The target is the UPF0235 protein Acel_0486 from Acidothermus cellulolyticus.

Target sequence: MRLVIHVRPGSSRATVGGSHNGALIVAVREPAEHGRATDAALAAVAQAFGVPKSQVRLVSGATSRRKIIDVIDGDPVRLAELLAR

Starting nanobody, numbered sequentially along the chain: EVQLVESGGGLVQPGGSLRLSCAASGRTSSIYAMAWFRQAPGQEREFVAGINLKDGSTLYADSVRGRFTNSRDNSKNTLYLQMNSLRAEDTAVYYCAAQNLEVDVIIPEPLVYVYWGQGTLVTVSS

In silico complex, binder last:
Amino acid sequence: MRLVIHVRPGSSRATVGGSHNGALIVAVREPAEHGRATDAALAAVAQAFGVPKSQVRLVSGATSRRKIIDVIDGDPVRLAELLAR
Amino acid sequence: EVQLVESGGGLVQPGGSLRLSCAASGRTSSIYAMAWFRQAPGQEREFVAGINLKDGSTLYADSVRGRFTNSRDNSKNTLYLQMNSLRAEDTAVYYCAAQNLEVDVIIPEPLVYVYWGQGTLVTVSS
Repeated sequence: MRLVIHVRPGSSRATVGGSHNGALIVAVREPAEHGRATDAALAAVAQAFGVPKSQVRLVSGATSRRKIIDVIDGDPVRLAELLAR
Repeated sequence: EVQLVESGGGLVQPGGSLRLSCAASGRTSSIYAMAWFRQAPGQEREFVAGINLKDGSTLYADSVRGRFTNSRDNSKNTLYLQMNSLRAEDTAVYYCAAQNLEVDVIIPEPLVYVYWGQGTLVTVSS
């Protein structure tokens, strides 16, 4: 399952949920530097979908808050639940 | 802002055919998928058929597979539902819906659809 996420770096808590301009919101504590926020976002998505971290991959947007990711075996019903938060 | 207007509902005999249309207007470039839902009296709104506007892939509910077909015209502003071999249990108000989520799968859950038409009634009765 390929989707767009909106990453919010430097947040007080790590959360996954809600939407922004057609993208799933992923808030992480890590700053937007040297790929730290990106790595944290992929891990947070993996945890939110209940899949191994290795099944969440960055497709594009390494230097952008708006990223395309692939969630291998991601559940569309779970995605709908996360978007409703 | 997107507006959806359904048309083509009516009364039809069992075994008959009907074609529904959904005209989309406004910021249609923000839509990534469109779908048909239906609601019979006393029932929850159920997924019927969907289409991904980016790659043209389709998804059908098991109850309509092989009988209903989604299609769209070349302008990509109108979605059609061709309904064949209609049965009494297909009687419902049919809703067109659109979603702006950037995802490559069709989600058969009403809560992710942000734009809805007012519905068109299909009655299948002898």

Nothing was tested at the bench, so all structures and binding effects below are computed predictions.

## Candidate 1: Asp104Ile + Val105Met

Both mutations were in the nanobody's CDR3. Asp104 lay against the target's Arg2, hydrogen bonding to its backbone through both main chain and side chain, while Val105 touched target Met1 and Pro76.

The candidate was expected to be a much weaker binder than the starting design, which remained the incumbent. It could not be placed reliably on the target. Isoleucine cannot make a side-chain hydrogen bond and methionine is longer than valine, but either change could have been responsible.

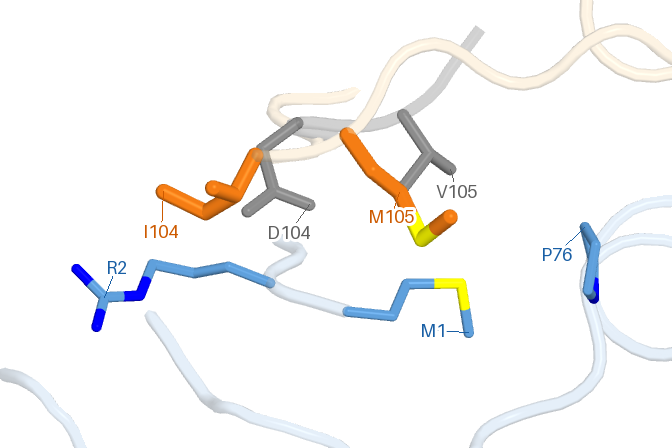
Asp104Ile + Val105Met near target Met1, Arg2 and Pro76, with old side chains in gray, new ones in orange and target residues in blue. Each close-up shows one of several predicted models, with close polar atoms joined by dashes; a bond that most other predictions lack is treated as absent in the text.

## Candidate 2: Glu109Val

Glu109, in CDR3, rested against Ala80 in a target helix.

With valine there, the nanobody was expected to be a stronger binder, and it became the incumbent. Val109 kept the Ala80 contact, and binder Leu111 now reached target Ala84. A small hydrophobic group probably suited this nonpolar surface better than a carboxylate, which is costly to shield from water.

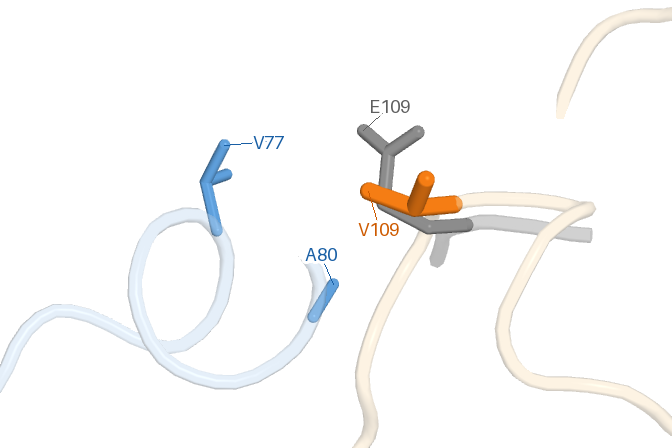
Glu109Val with target Val77 and Ala80.

## Candidate 3: Leu101Tyr

The binder's Leu101 sat against Leu79 and Leu83 of the target helix.

This candidate was also expected to be a stronger binder and replaced the incumbent. Tyr101 gave up Leu79, kept Leu83 and extended to target Ser19 and Gly22, while binder Leu111 took over from Val109 at Ala80. The longer, flat side chain likely helped by bridging the helix and the neighboring strand and loop.

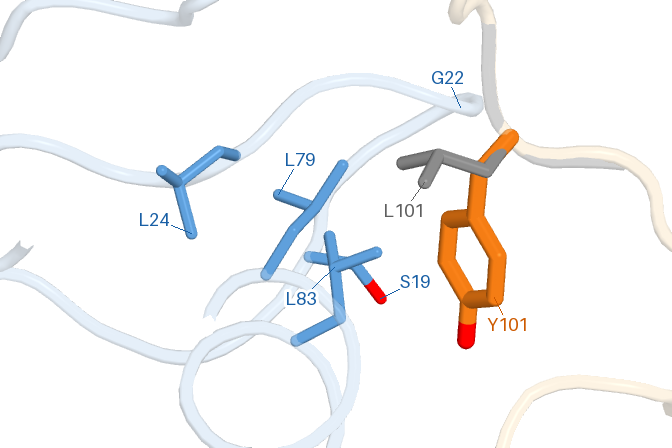
Leu101Tyr among target Ser19, Gly22, Leu24, Leu79 and Leu83.

## Candidate 4: Asp104Lys + Pro108Leu

In CDR3, Asp104 held its hydrogen bonds to target Arg2, and Pro108 only grazed target Pro76.

The pair was expected to make a much weaker binder and was dropped. No dependable binding arrangement emerged. Lysine put a positive charge beside an arginine, and removing proline may have loosened the loop, but the two effects could not be separated.

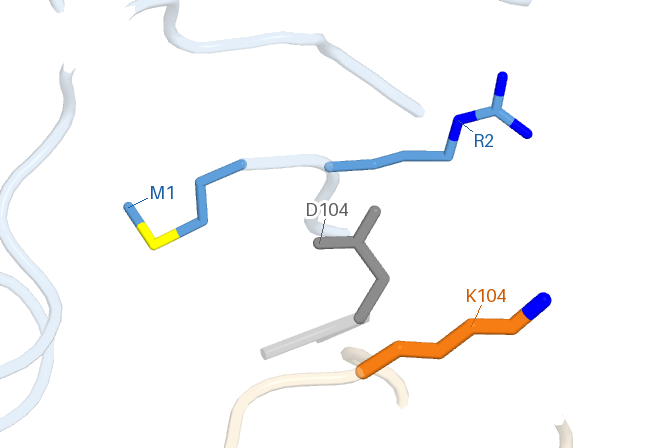
Asp104Lys near target Met1 and Arg2, with the variant overlaid on the earlier design's pose.

## Candidate 5: Val112Glu

Val112, late in CDR3, contacted target Ala80 and Leu83.

The incumbent stayed, as the glutamate variant was expected to be a far weaker binder. Its position on the target was uncertain. Plausibly, this nonpolar stretch of helix could not accommodate a larger, charged side chain.

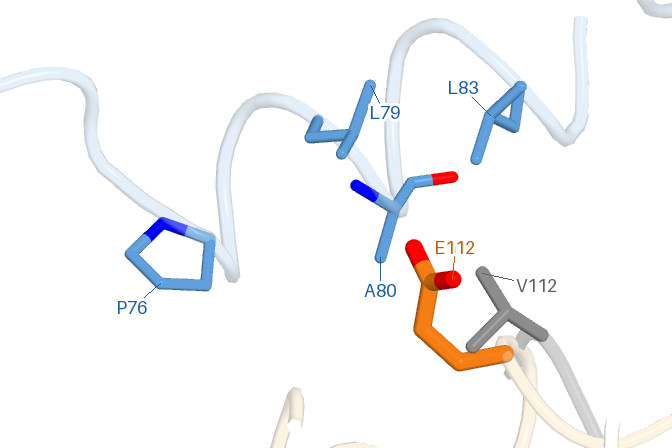
Val112Glu overlaid on the earlier design's pose, with target Pro76, Leu79, Ala80 and Leu83.

## Candidate 6: Asp104Glu

This mutation kept the charge of binder Asp104, the partner of target Arg2, and lengthened the side chain by one methylene.

The result was expected to be a much weaker binder and was not kept. Glu104 still lay against Arg2 with the main chains paired, but the side-chain hydrogen bond to the Arg2 backbone was gone. That suggested aspartate's exact reach mattered more than negative charge alone.

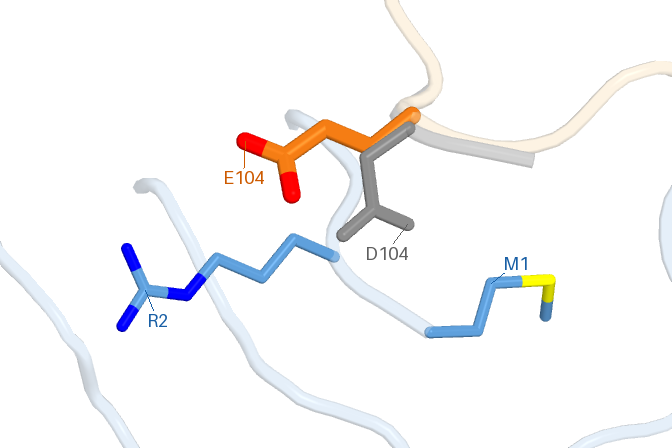
Asp104Glu beside target Met1 and Arg2.

## Candidate 7: Ile107Trp

Ile107 of CDR3 nestled against Pro76 and Leu79 on the target helix.

Tryptophan was expected to give a far weaker binder, leaving the incumbent in place. The modelling found no convincing fit for the complex. The indole ring was probably too bulky for the space between loop and helix.

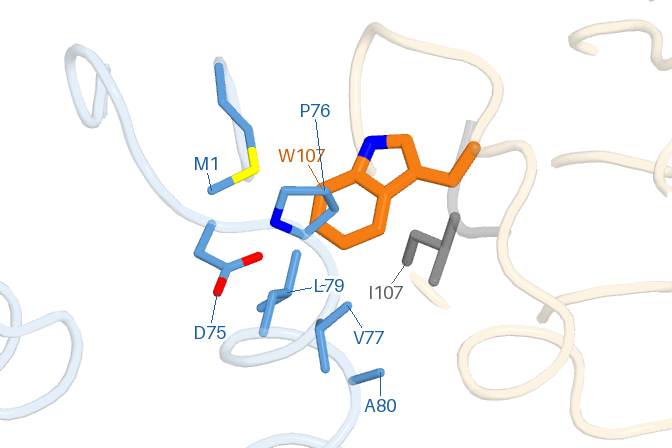
Ile107Trp with target Met1, Asp75, Pro76, Val77, Leu79 and Ala80.

## Candidate 8: Ile107Val

The same binder isoleucine, touching target Pro76 and Leu79, was shortened by one carbon.

This candidate was expected to be a weaker binder, though less severely so than the tryptophan variant, and it was set aside. Val107 retained Pro76 but no longer reached Leu79. The site appeared sensitive to size in both directions, with isoleucine the best fit of those tried.

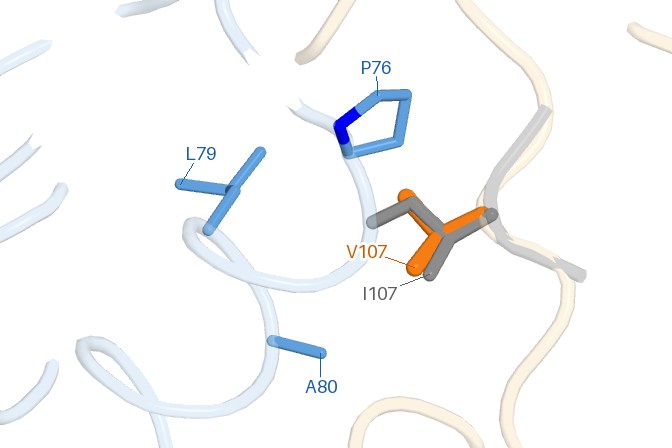
Ile107Val with target Pro76, Leu79 and Ala80.

## Candidate 9: Gln99Asn

Gln99, near the start of CDR3, had no persistent contact with the target.

The asparagine version was expected to be a stronger binder and became the incumbent. Asn99 did not engage the target either, and binder Ile107 and Leu111 lost touch with target Pro76 and Ala80, respectively. The contacts did not explain the gain, although an effect on loop shape was possible.

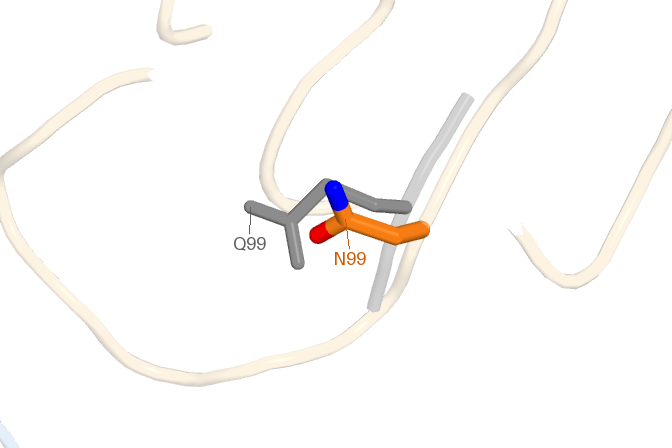
Gln99Asn, with no target residue close enough to be drawn.

## Candidate 10: Asp55Ser + Ile106Val

Asp55 in CDR2 made no lasting target contact, and Ile106 in CDR3 just brushed target Pro76.

Together the mutations were expected to yield a stronger binder, and both were carried forward. Ser55 stayed clear of the target and Val106 remained marginal. Elsewhere, binder Ile107 and Val109 settled against target Ala80, while Leu111 left Ala84. The loop may have seated better on the helix, but neither mutation could be credited individually.

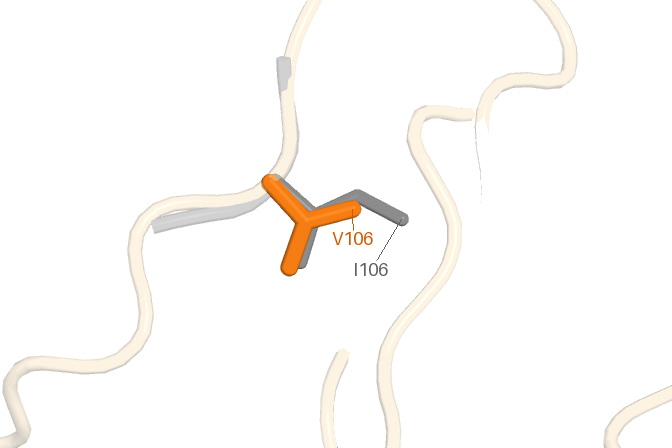
Ile106Val, with no target residue near enough to show.

## Candidate 11: Tyr101Gln

The incumbent's Tyr101 spanned target Ser19, Gly22 and Leu83.

Glutamine was expected to make it a weaker binder, so tyrosine stayed. Gln101 touched only Leu83, and binder Ile107 lost target Ala80 as Leu111 regained Ala84. Like the original leucine, glutamine missed Ser19 and Gly22, supporting the idea that the ring's coverage there was useful.

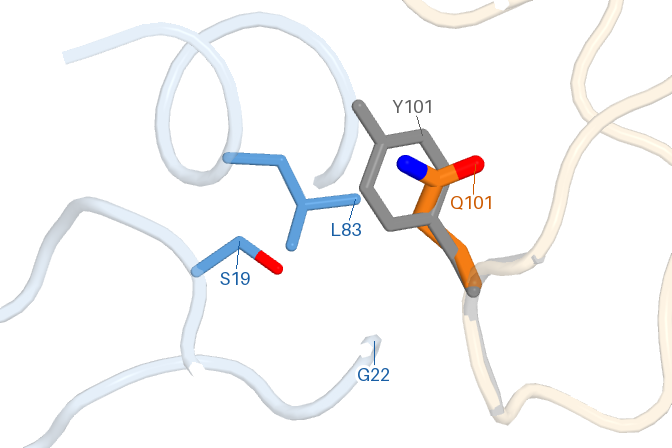
Tyr101Gln with target Ser19, Gly22 and Leu83.

## Candidate 12: Val112Trp

At this stage, binder Val112 rested on target Ala80 alone.

The tryptophan candidate was expected to be a much weaker binder and was rejected. Trp112 covered Leu79, Ala80 and Leu83, and binder Ile107 and Leu111 picked up other helix contacts. However, Val105 came off target Pro76, and Ile107 and Val109 came off Ala80. The large ring seemed to gain its contacts by displacing the rest of the loop.

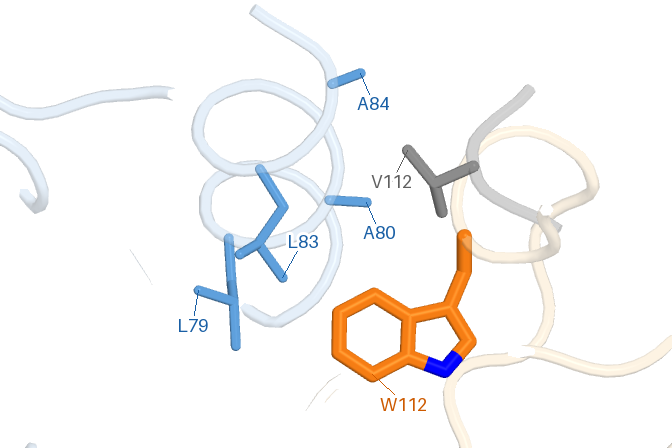
Val112Trp against target Leu79, Ala80, Leu83 and Ala84.

## Candidate 13: Asp104Met

Binder Asp104, still hydrogen bonded to target Arg2, was exchanged for a flexible, uncharged residue.

A weaker binder was expected, and the incumbent held. Met104 preserved the main-chain pairing and contact with Arg2 but lacked the side-chain hydrogen bond. Binder Val103 also lost target Met1, and the helix contacts shifted. The missing bond was a likely cause, as with glutamate, though it did not explain why glutamate cost more.

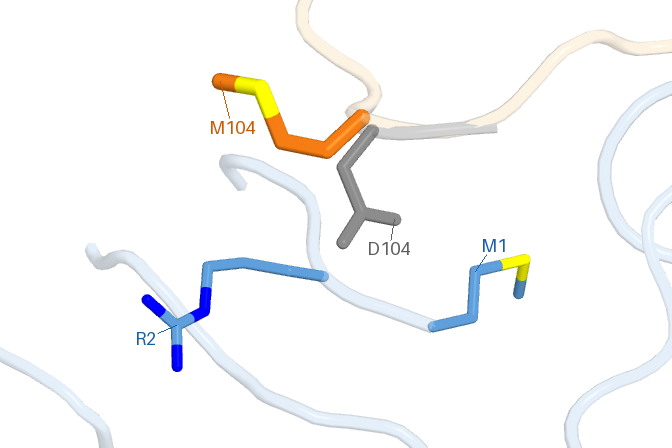
Asp104Met beside target Met1 and Arg2.

## Candidate 14: Val109Phe

Val109 of the binder touched both Val77 and Ala80 of the target.

With phenylalanine, the design was expected to be a far weaker binder, and valine was retained. Phe109 kept Val77 but lost Ala80, while binder Leu111 gained target Ala84. Since valine had also beaten glutamate, the position probably needed a side chain that was compact as well as nonpolar.

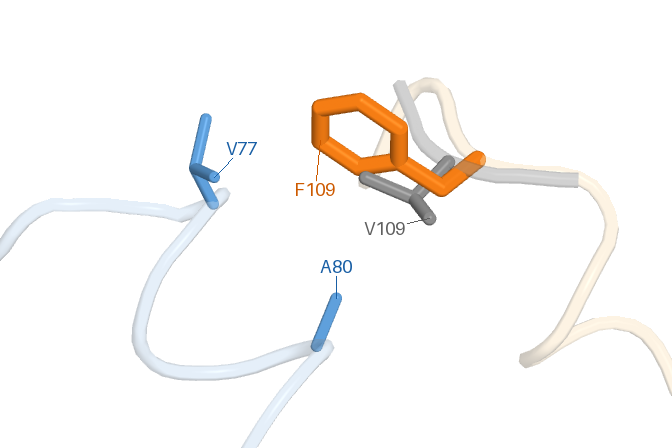
Val109Phe with target Val77 and Ala80.

## Candidate 15: Glu102Ile

Glu102 in CDR3 made main-chain hydrogen bonds with target Val4 and Gly22, leaned on Val4 and formed a salt bridge with Arg66.

The candidate was expected to be about as strong a binder as the incumbent, which stayed. Ile102 lost the salt bridge but kept the main-chain bonds and lay against both Val4 and Gly22. Either the salt bridge contributed little, or the added nonpolar contact made up for it.

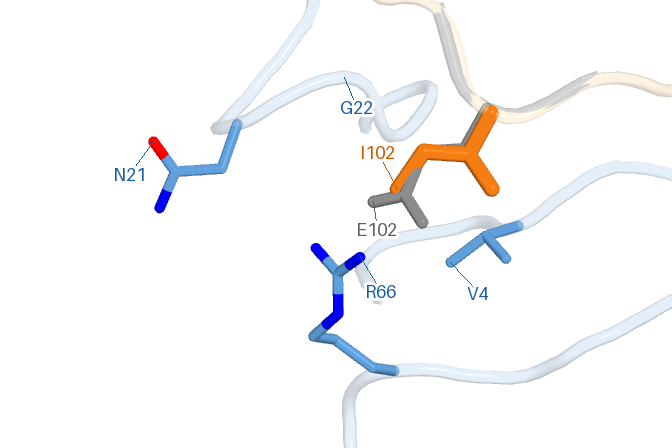
Glu102Ile with target Val4, Asn21, Gly22 and Arg66.

## Candidate 16: Val106Arg

The binder's Val106 made only glancing contact with target Pro76.

Arginine was expected to produce a much weaker binder and was not adopted. No trustworthy placement on the target was obtained. So light a contact hardly explained the drop, but a long, charged residue may have disturbed a loop shape that β-branched valine and isoleucine supported.

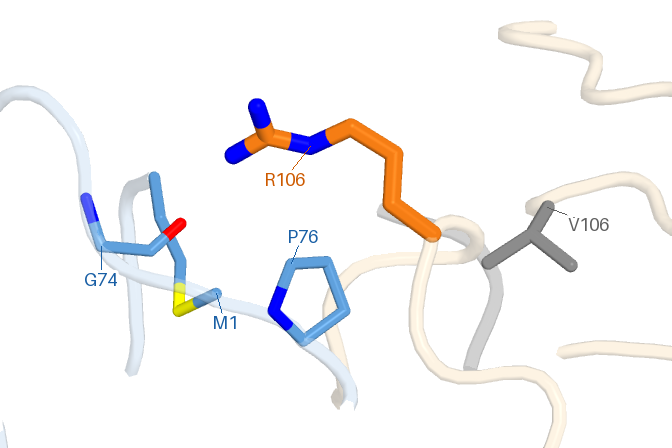
Val106Arg overlaid on the earlier design's pose, near target Met1, Gly74 and Pro76.

## Candidate 17: Val112His

Binder Val112, sitting on target Ala80, was replaced by a polar ring.

This candidate was expected to be a far weaker binder, so the incumbent was unchanged. His112 still touched Ala80, but binder Ile107 moved from Ala80 to Pro76, and Leu111 reached Ala84. Glutamate, tryptophan and histidine differ in chemistry yet are all larger than valine, which pointed to limited room here.

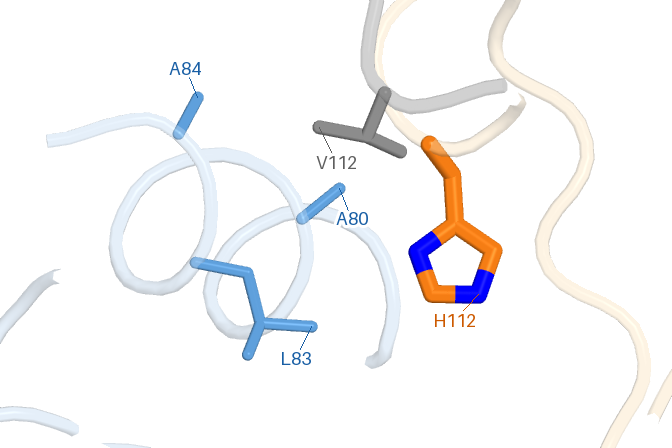
Val112His with target Ala80, Leu83 and Ala84.

## The resulting design and what the predictions favor

The best design was candidate 10, carrying Asp55Ser + Gln99Asn + Leu101Tyr + Ile106Val + Glu109Val. It was expected to be a much stronger binder than the starting nanobody, and its interface was modelled with confidence.

Final sequence: EVQLVESGGGLVQPGGSLRLSCAASGRTSSIYAMAWFRQAPGQEREFVAGINLKSGSTLYADSVRGRFTNSRDNSKNTLYLQMNSLRAEDTAVYYCAANNYEVDVVIPVPLVYVYWGQGTLVTVSS

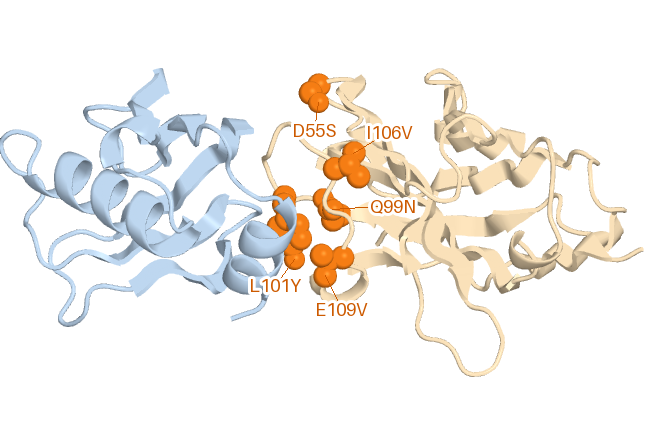
The whole final complex, with the target in pale blue, the binder in pale orange and side chains that differ from the start as orange spheres.

The predictions favored a CDR3 that paired with the target's N-terminal strand and laid nonpolar side chains along its helix. Binder positions 102 and 104 supplied main-chain hydrogen bonds to target Val4, Gly22 and Arg2. Position 102 accepted glutamate or isoleucine, whereas 104 preferred aspartate, whose short side chain also reached the Arg2 backbone. Val103, never varied, contacted target Met1, Leu3 and Leu79, and Val105 contacted Met1 and Pro76.

A larger ring was favored at binder position 101, where tyrosine linked target Ser19, Gly22 and Leu83. Around target Ala80, the preference was for modest, β-branched hydrophobics: Ile107, Val109 and Val112. Asn99 and the Ser55 and Val106 pair were favored without any clear direct contact to account for it.

The changes to avoid, by these predictions, were bulky rings at binder positions 107, 109 and 112, glutamate at 109 or 112, arginine at 106, shortening Ile107 and replacing Asp104, even with glutamate.